Target residue F173 is the landmark of this site: an aromatic side chain on a helix, next to the acidic D174. The target is an NYN domain-containing protein from Agaricomycetes, and the binder is a 68-residue minibinder. Structures and outcomes alike are computed; nothing here has been checked at the bench.

Target sequence: MSSPAASTNNFAAEPRVGILAEPRVGIFWDYENCPTPAGVPGYIVAERIRDAAHKFGPISIFKAYLELSTVNITPKMINLRSELQSSGVSLTDCPRAPNRKDVVDKMLLVDMLAFAMDNPAPAVIMLISGDRDFAYAVSVLRHRKYDVVLVIPPQDAHITLRSQATVALDWRFDILNQDNPPVNGRRR

Starting binder sequence: MSNLEPLFTFDGVRIYRDGDTEYARPADSDRFEELNPETASDRFTSNLPEFRFMLRAYGLDDLLRGAR

Folding the sequences together gives this model.
């Protein structure tokens, strides 16, 4: 039974925007802000990020931003690169000049905006960072009807950034599945 | 051994699932409270659209059935 050829009197078949009718998801990972924990392979962390992002729609881009070009690369860093790349994470090398942390922010920022230019709203941007320097960009995206899912480390809940996002997820609980139930009198 | 599946954090509250039932645990509490449409709506009244966004993502639309 064929149905596509029967749409003679409607619009020339409804446009199939992308592969799915769901909003596209772009994942932009500021690695230094939310690094992989010790003892957990990078491919496991990437899988967990992808599982969380898939809740919001099909993933069209997954980028991580970190310094890859160092004079003394360690075996741990070599393994990390391999584990992330083999799991489909696009690594963006952010060479650091001394005292210049802003290179990562600029590259990530440009890529988020380019994603928005390539994927008209509605679409979802998953930003993995607690850096308040992204607050303005997130505000602009929200005003343009993009949803921003912010993933932040627990100790960095800066209100300026958090208040602009659609929702904020906890890096340890929501991504890493680290459920630390409250204990007697212990502070978190 | 917990059967609770962690789902997501929303507004300082951690959401879990055990079988067909969802539970809420405020981050500074050791108590799990069962969620149903009335208690979920009442608890997240000030951020209901954002909570619905998360529920939709997790396939939990029914948690707010009948709530606005």
């Amino acid at each position: 039974m064929s149905s596509p050829a029967a749409s003679t009197n409607n619009f020339a078949a409804e446009p199939r925007v992308g592969i799915l009718a769901e909003p596209r998801v772009g994942i932009f990972w500021d690695y230094e802000n939310c690094p992989t924990p010790a003892g957990v392979p990078g491919y496991i962390v990437a899988e967990r990020i992808r599982d969380a992002a898939h809740k919001f729609g099909p993933i069209s881009i997954f980028k991580a931003y970190l310094e890859l070009s160092t004079v003394n690369i360690t075996p741990k860093m070599i393994n990390l690169r391999s584990e992330l790349q083999s799991s489909g994470v696009s690594l963006t090398d952010c060479p650091r000049a001394p005292n210049r942390k802003d290179v990562v922010d600029k590259m990530l920022l440009v890529d988020m905006l380019a994603f928005a230019m390539d994927n008209p709203a509605p679409a979802v941007i998953m930003l993995i960072s607690g850096d308040r320097d992204f607050a303005y960009a997130v505000s602009v995206l929200r005003h343009r009807k993009y949803d921003v899912v912010l993933v932040i480390p627990p100790q960095d809940a800066h209100i300026t950034l958090r208040s602009q996002a659609t929702v904020a997820l906890d890096w340890r609980f929501d991504i890493l599945n680290q459920d630390n139930p409250p204990v007697n009198g212990r502070r978190r | 051994m917990s059967n609770l599946e962690p789902l997501f954090t929303f507004d300082g509250v951690r959401i879990y699932r055990d079988g067909d039932t969802e539970y809420a645990r405020p981050a500074d509490s050791d108590r799990f409270e069962e969620l149903n449409p009335e208690t979920a709506s009442d608890r997240f009244t000030s951020n209901l659209p954002e909570f619905r966004f998360m529920l939709r993502a997790y396939g939990l639309d029914d948690l707010l059935r009948g709530a606005r």

In the starting model, binder residues P6, R14 and Y16 lie against target F173. Binder T9 hydrogen-bonds to target D174 through both its backbone and its side chain. R14 and R25 form salt bridges with target D179, and Y16 hydrogen-bonds to it. On the binder's second helix, F53 and M54 cover a greasy patch that includes target F56 and V167, while A57 and Y58 sit by target K55. This design is the first baseline.

Q: If F to Y at position 32 (strand 4) and E to N at position 50 (helix 2) were made together in the binder, would binding to the target suffer?

A: No, predicted binding improves, and this design becomes the baseline. E50 only grazes target T166 and V167. N50 settles against T166, and its side chain hydrogen-bonds to that residue's backbone. A likely reason is that a neutral amide suits this spot better than a negative charge. Position 32 has no steady target contact before or after, and M54 loses its touch on target L169. The two changes come together, so neither can be given the credit.

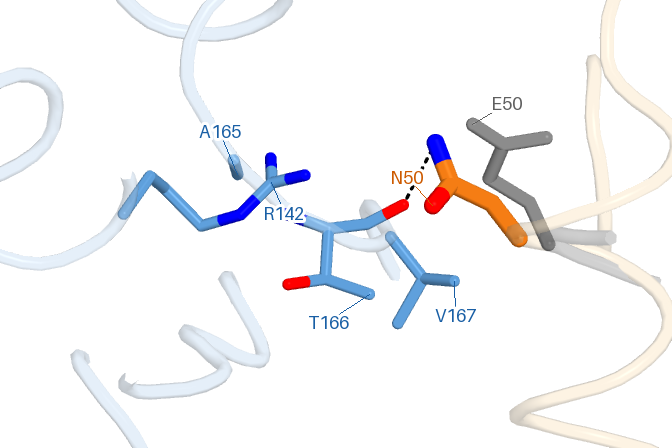
Close-up of E to N at binder position 50, with the old side chain gray, the new one orange, and target residues R142, A165, T166 and V167 blue. Dashes in these pictures mark polar contacts in a single prediction; the text follows the consensus of the predictions, so the two can differ.

Q: What's the verdict on P to N at position 6, T to H at position 9, F to W at position 10 (all strand 1) and N to H at position 50 (helix 2)?

A: Unfavourable, with much weaker binding predicted; the baseline stays. In the baseline, T9 makes its two hydrogen bonds to target D174, F10 rests on target V167, and N50 holds the backbone of T166. P6 has no steady contact in this model. The variant's placement on the target is too uncertain to read new contacts. Three of the four replaced side chains are in use, and histidine and tryptophan are bulkier than what they replace, which may crowd the interface. Which change does the most harm is unknown.

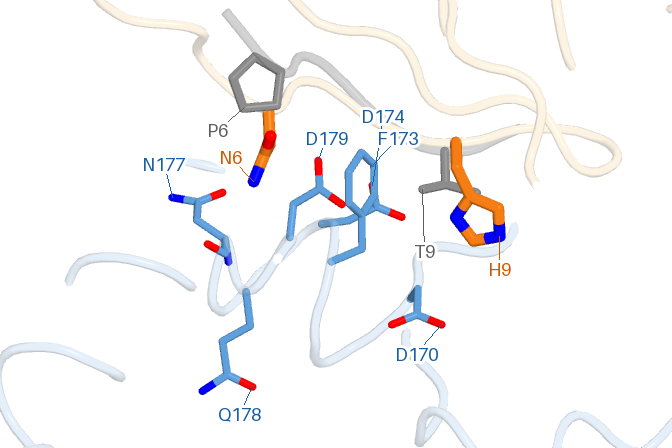
Close-up of T to H at position 9 and P to N at position 6 in the binder, with target residues D170, F173, D174, N177, Q178 and D179.

Q: Describe the binding consequence of the variant with T to I at position 9 (strand 1) and A to I at position 57 (helix 2).

A: Decline. The predicted loss is large, and the baseline stands. T9 hydrogen-bonds to target D174 with backbone and side chain, while A57 nestles against target K55 and F56. Isoleucine's side chain cannot hydrogen-bond, so that part of the link to D174 must go, and at position 57 it is larger than alanine. The model gives no dependable pose for the variant, and the pair leaves the blame shared.

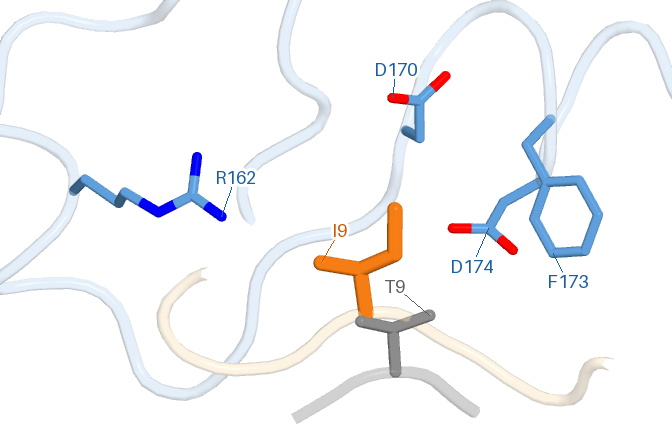
Close-up of T to I at binder position 9, with target residues R162, D170, F173 and D174.

Q: In which direction does A to L at position 57 (helix 2) push binding?

A: Downward, and by a large margin in the prediction, so the baseline is kept. This change stands alone, so the loss belongs to it. A57 is a small side chain lying close to target K55 and F56. Leucine is greasy too, but considerably bigger, so the probable problem is size: there may be no room for it here. The resulting complex is not modelled reliably enough to show where L57 goes.

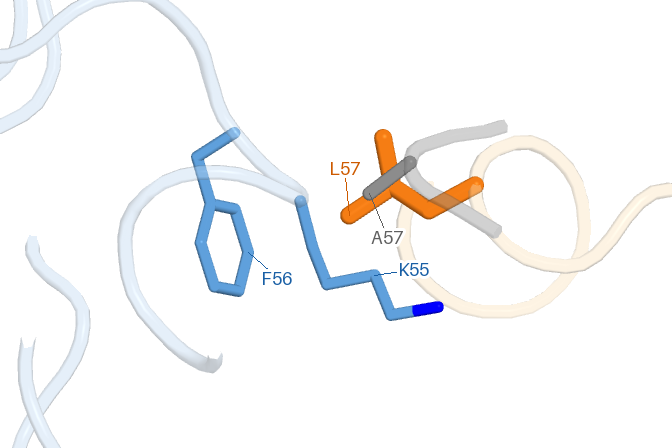
Close-up of A to L at binder position 57, with target residues K55 and F56.

Q: If F to N at position 10 (strand 1), N to H at position 50, A to F at position 57 and Y to Q at position 58 (all helix 2) were made, would binding suffer?

A: Yes, predicted binding suffers badly, and the baseline is unchanged. Each replaced residue has a job: F10 covers target V167, N50 hydrogen-bonds to the backbone of T166, A57 touches K55 and F56, and Y58 lies on K55. The new contacts cannot be trusted. Phenylalanine at position 57 again puts bulk where alanine fits closely, which plausibly contributes, but four simultaneous changes cannot be separated.

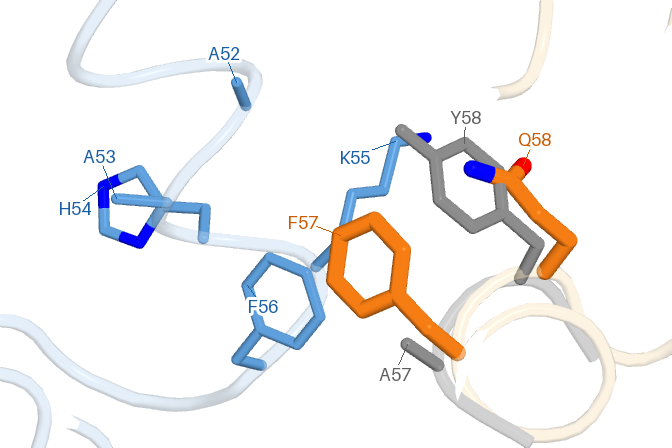
Close-up of A to F at position 57 and Y to Q at position 58, the variant laid onto the earlier design's pose, with target residues A52, A53, H54, K55 and F56.

Q: What's the verdict on F to M at position 8 (strand 1) and Y to R at position 58 (helix 2)?

A: Unfavourable, with far weaker binding predicted; the baseline remains. F8 makes only light contact with target L169 and D174, whereas Y58 lies against target K55. Arginine at 58 would bring a positive charge towards the positive K55, and that repulsion is a reasonable suspect. With no trustworthy pose and two changes at once, it stays a suspicion.

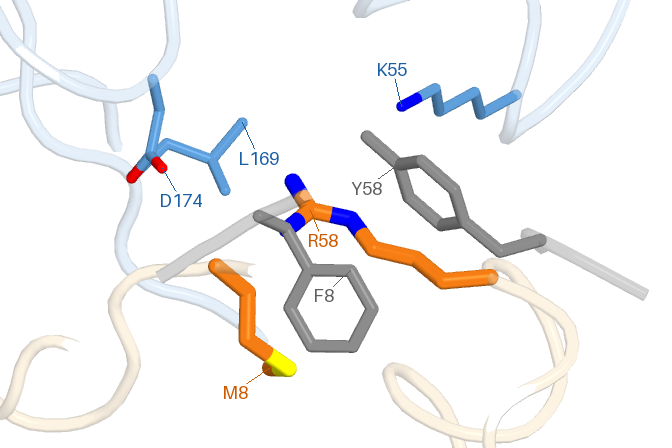
Close-up of F to M at position 8 and Y to R at position 58 in the binder, with target residues K55, L169 and D174.

Q: Describe the binding consequence of the F to I variant at position 10 (strand 1).

A: Decline. It is a large one in the prediction, and the baseline holds. F10 rests on target V167; I10 has no steady contact with the target at all. Both side chains are greasy, so polarity is not the issue. Isoleucine is smaller and lacks the aromatic ring, which probably leaves V167 uncovered. This is a single change, so the loss is its own.

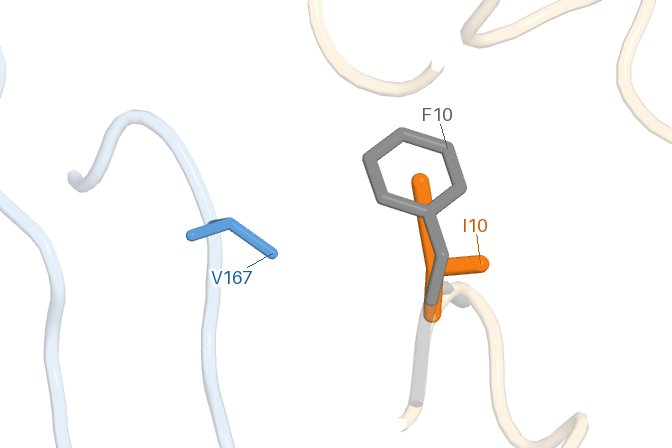
Close-up of F to I at binder position 10, with target residue V167.

Q: In which direction does R to E at position 31 (strand 4) push binding?

A: Upward: binding is predicted to improve, and this design is the new baseline. R31 has no steady target contact, while E31 lies against target R186. That residue belongs to a run of three arginines, R186 to R188, so swapping a positive charge for a negative one likely turns repulsion into attraction. Other contacts appear as well: R14 now also touches target D179, Y23 touches R187, and R25 touches P182.

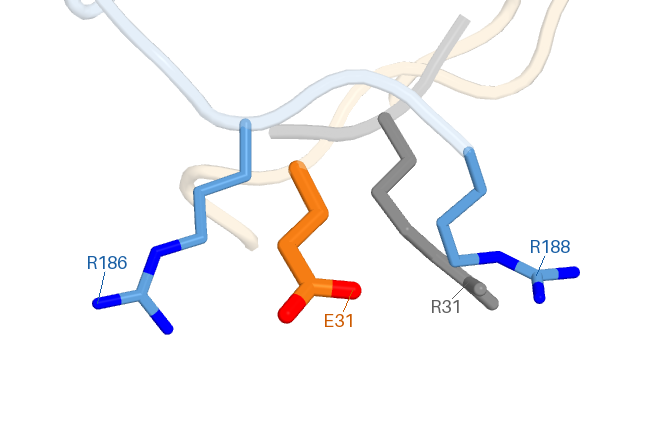
Close-up of R to E at binder position 31, with target residues R186 and R188.

Q: If L to K at position 7 (strand 1), R to M at position 14 (strand 2), R to I at position 25 (strand 3) and S to Q at position 29 (a loop) were made, would binding suffer?

A: Yes, the model expects a severe loss, and the baseline stays. R14 and R25 both form salt bridges with target D179; R14 also lies on F173, and R25 on P181 and P182. Methionine and isoleucine carry no charge, so neither can keep a salt bridge, which is the likeliest source of trouble. L7 and S29 make only marginal contacts, with D174 and P182. The variant has no reliable pose, and the shares of the loss are unknown.

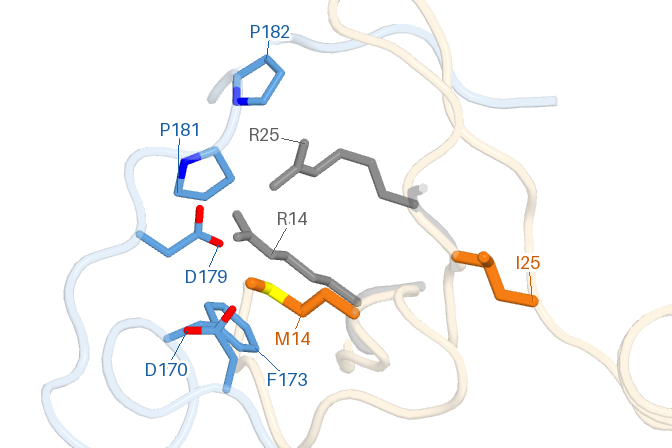
Close-up of R to M at position 14 and R to I at position 25, the variant laid onto the earlier design's pose, with target residues D170, F173, D179, P181 and P182.

Q: What's the verdict on S to G at position 46 (a loop)?

A: Neutral. Predicted binding is about the same, and the baseline is not replaced. Neither S46 nor G46 has a steady contact with the target, so a small change there has little to disturb.

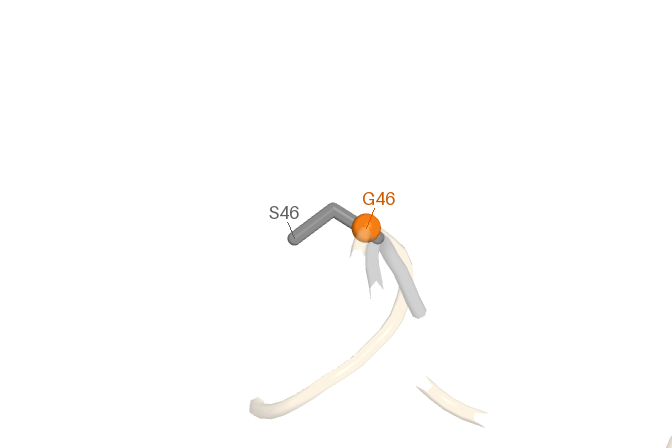
Close-up of S to G at binder position 46, where no target residue is close enough to be drawn.

Q: Describe the binding consequence of the variant with F to D at position 53 and Y to F at position 58 (both helix 2).

A: Decline. The predicted drop is large, and the baseline is retained. F53 is buried against target F56, V124, D147, V149, T166 and V167, and Y58 lies on K55. Aspartate would place a negative charge among mostly greasy residues and near the acidic D147, a poor match on both counts. The pose is unreliable, and the part played by Y58 cannot be separated out.

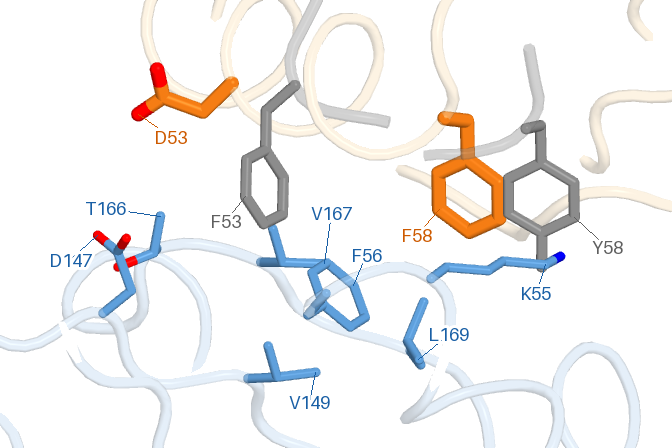
Close-up of F to D at position 53 and Y to F at position 58 in the binder, with target residues K55, F56, D147, V149, T166, V167 and L169.

Q: In which direction does the pair R to K at position 14 (strand 2) and Y to L at position 23 (strand 3) push binding?

A: Downward: binding is predicted to be weaker, though not drastically, and the baseline stays. K14 keeps the salt bridge with target D179 and the contact with F173, losing only its packing against D179. L23 still touches target R187 but loses Y23's hydrogen bond, as leucine has no polar group to offer. That may be the larger cost, but the pair is not separated. Nearby, Y32 gains target P182 and R25 loses P181.

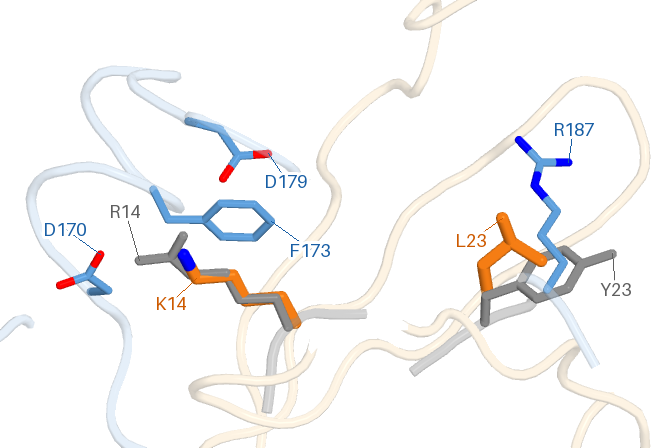
Close-up of R to K at position 14 and Y to L at position 23 in the binder, with target residues D170, F173, D179 and R187.

Q: If E to Y at position 31, Y to H at position 32, E to Q at position 34 (all strand 4) and A to H at position 57 (helix 2) were made, would binding suffer?

A: Yes, much weaker binding is predicted, and the baseline holds. Y31 leaves target R186 for N184 and R187. H32 stays by G185 but loses the backbone pairing with R186 and R188, and D30's pairing with R186 goes too. Q34 has only a slight contact, as E34 does. H57 still touches K55 and F56, and its side chain even hydrogen-bonds to K55's backbone. Removing two negative charges beside the target's arginines probably hurts, but no single change can be blamed.

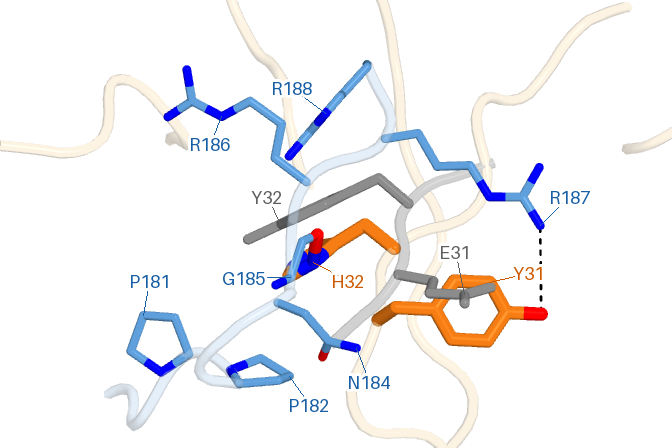
Close-up of Y to H at position 32 and E to Y at position 31 in the binder, with target residues P181, P182, N184, G185, R186, R187 and R188.

Q: What's the verdict on P to I at position 6, T to S at position 9 (both strand 1), T to G at position 45 (a loop) and D to E at position 61 (helix 3)?

A: Favourable: predicted binding improves, and this design becomes the baseline. P6 touches only target F173, while I6 reaches F173, N177 and D179. S9 keeps both hydrogen bonds to D174 and adds contact with F173. Isoleucine's larger greasy side chain plausibly helps, but the gain belongs to the set. Positions 45 and 61 have no steady target contact before or after. Y32 gains P182, while R14 loses its packing on D179 and R25 its contact with P181.

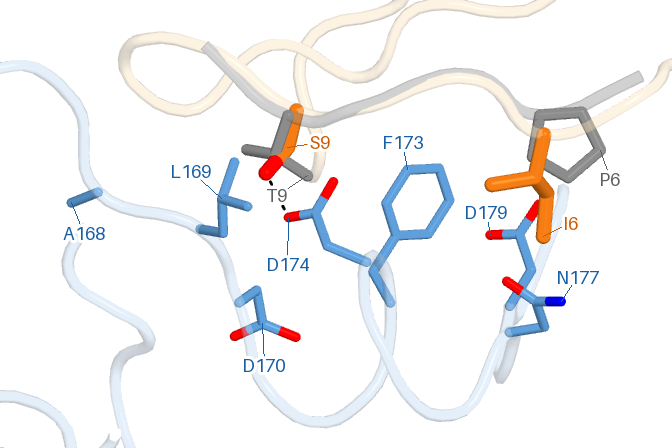
Close-up of T to S at position 9 and P to I at position 6 in the binder, with target residues A168, L169, D170, F173, D174, N177 and D179.

Q: Describe the binding consequence of the variant with T to V at position 39 and R to Y at position 43 (both helix 1).

A: Decline. The predicted loss is large, so the baseline is unchanged. The contacts do not explain it: neither original residue has a steady target contact, V39 has none either, and Y43 actually gains a hydrogen bond to target R188. An extra contact does not guarantee a better design.

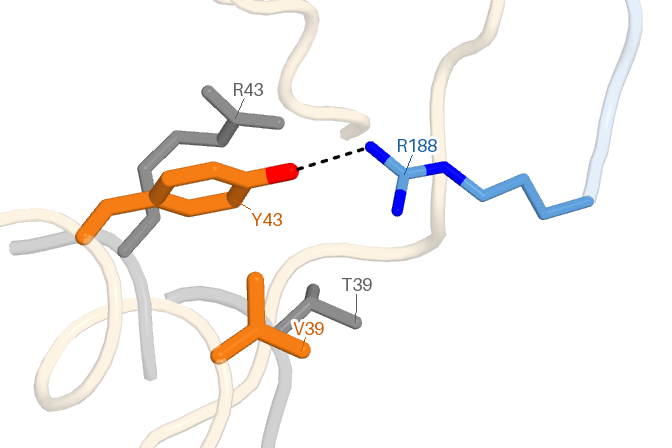
Close-up of R to Y at position 43 and T to V at position 39 in the binder, with target residue R188.

The best design overall is therefore the one carrying I6, S9, E31, Y32, G45, N50 and E61, predicted to bind far better than the start.

Final binder sequence: MSNLEILFSFDGVRIYRDGDTEYARPADSDEYEELNPETASDRFGSNLPNFRFMLRAYGLEDLLRGAR

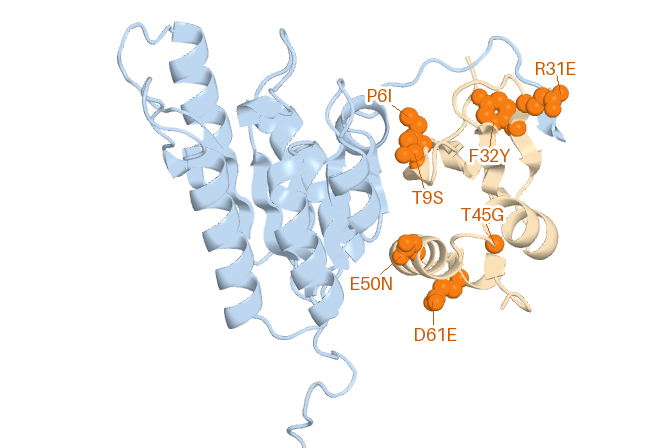
The whole final complex, with the target pale blue, the binder pale orange, and the side chains that differ from the start shown as orange spheres.

Q: What does this target want from a binder?

A: The predictions favor a fit in three regions. Around target F173, D174 and D179, they favor a greasy residue at position 6, a small hydroxyl residue (T or S) at 9, and positive charge at 14 and 25. Lysine at 14 keeps the salt bridge, though it comes in a weaker pair. On the greasy patch, they favor phenylalanine at 10 and an aromatic at 53, with asparagine at 50 beside T166. Position 57 should stay small: leucine alone is costly there, and every larger residue tried belongs to a losing design. Tyrosine at 58 is the safe choice, though its replacements were only tried in company. Along target R186 to R188, glutamate at 31 is favored, with tyrosine at 23 and 32 as sensible partners. Avoid positive charge facing those arginines, negative charge in the greasy patch, and the assumption that positions without contacts, such as 39 and 43, are free to change.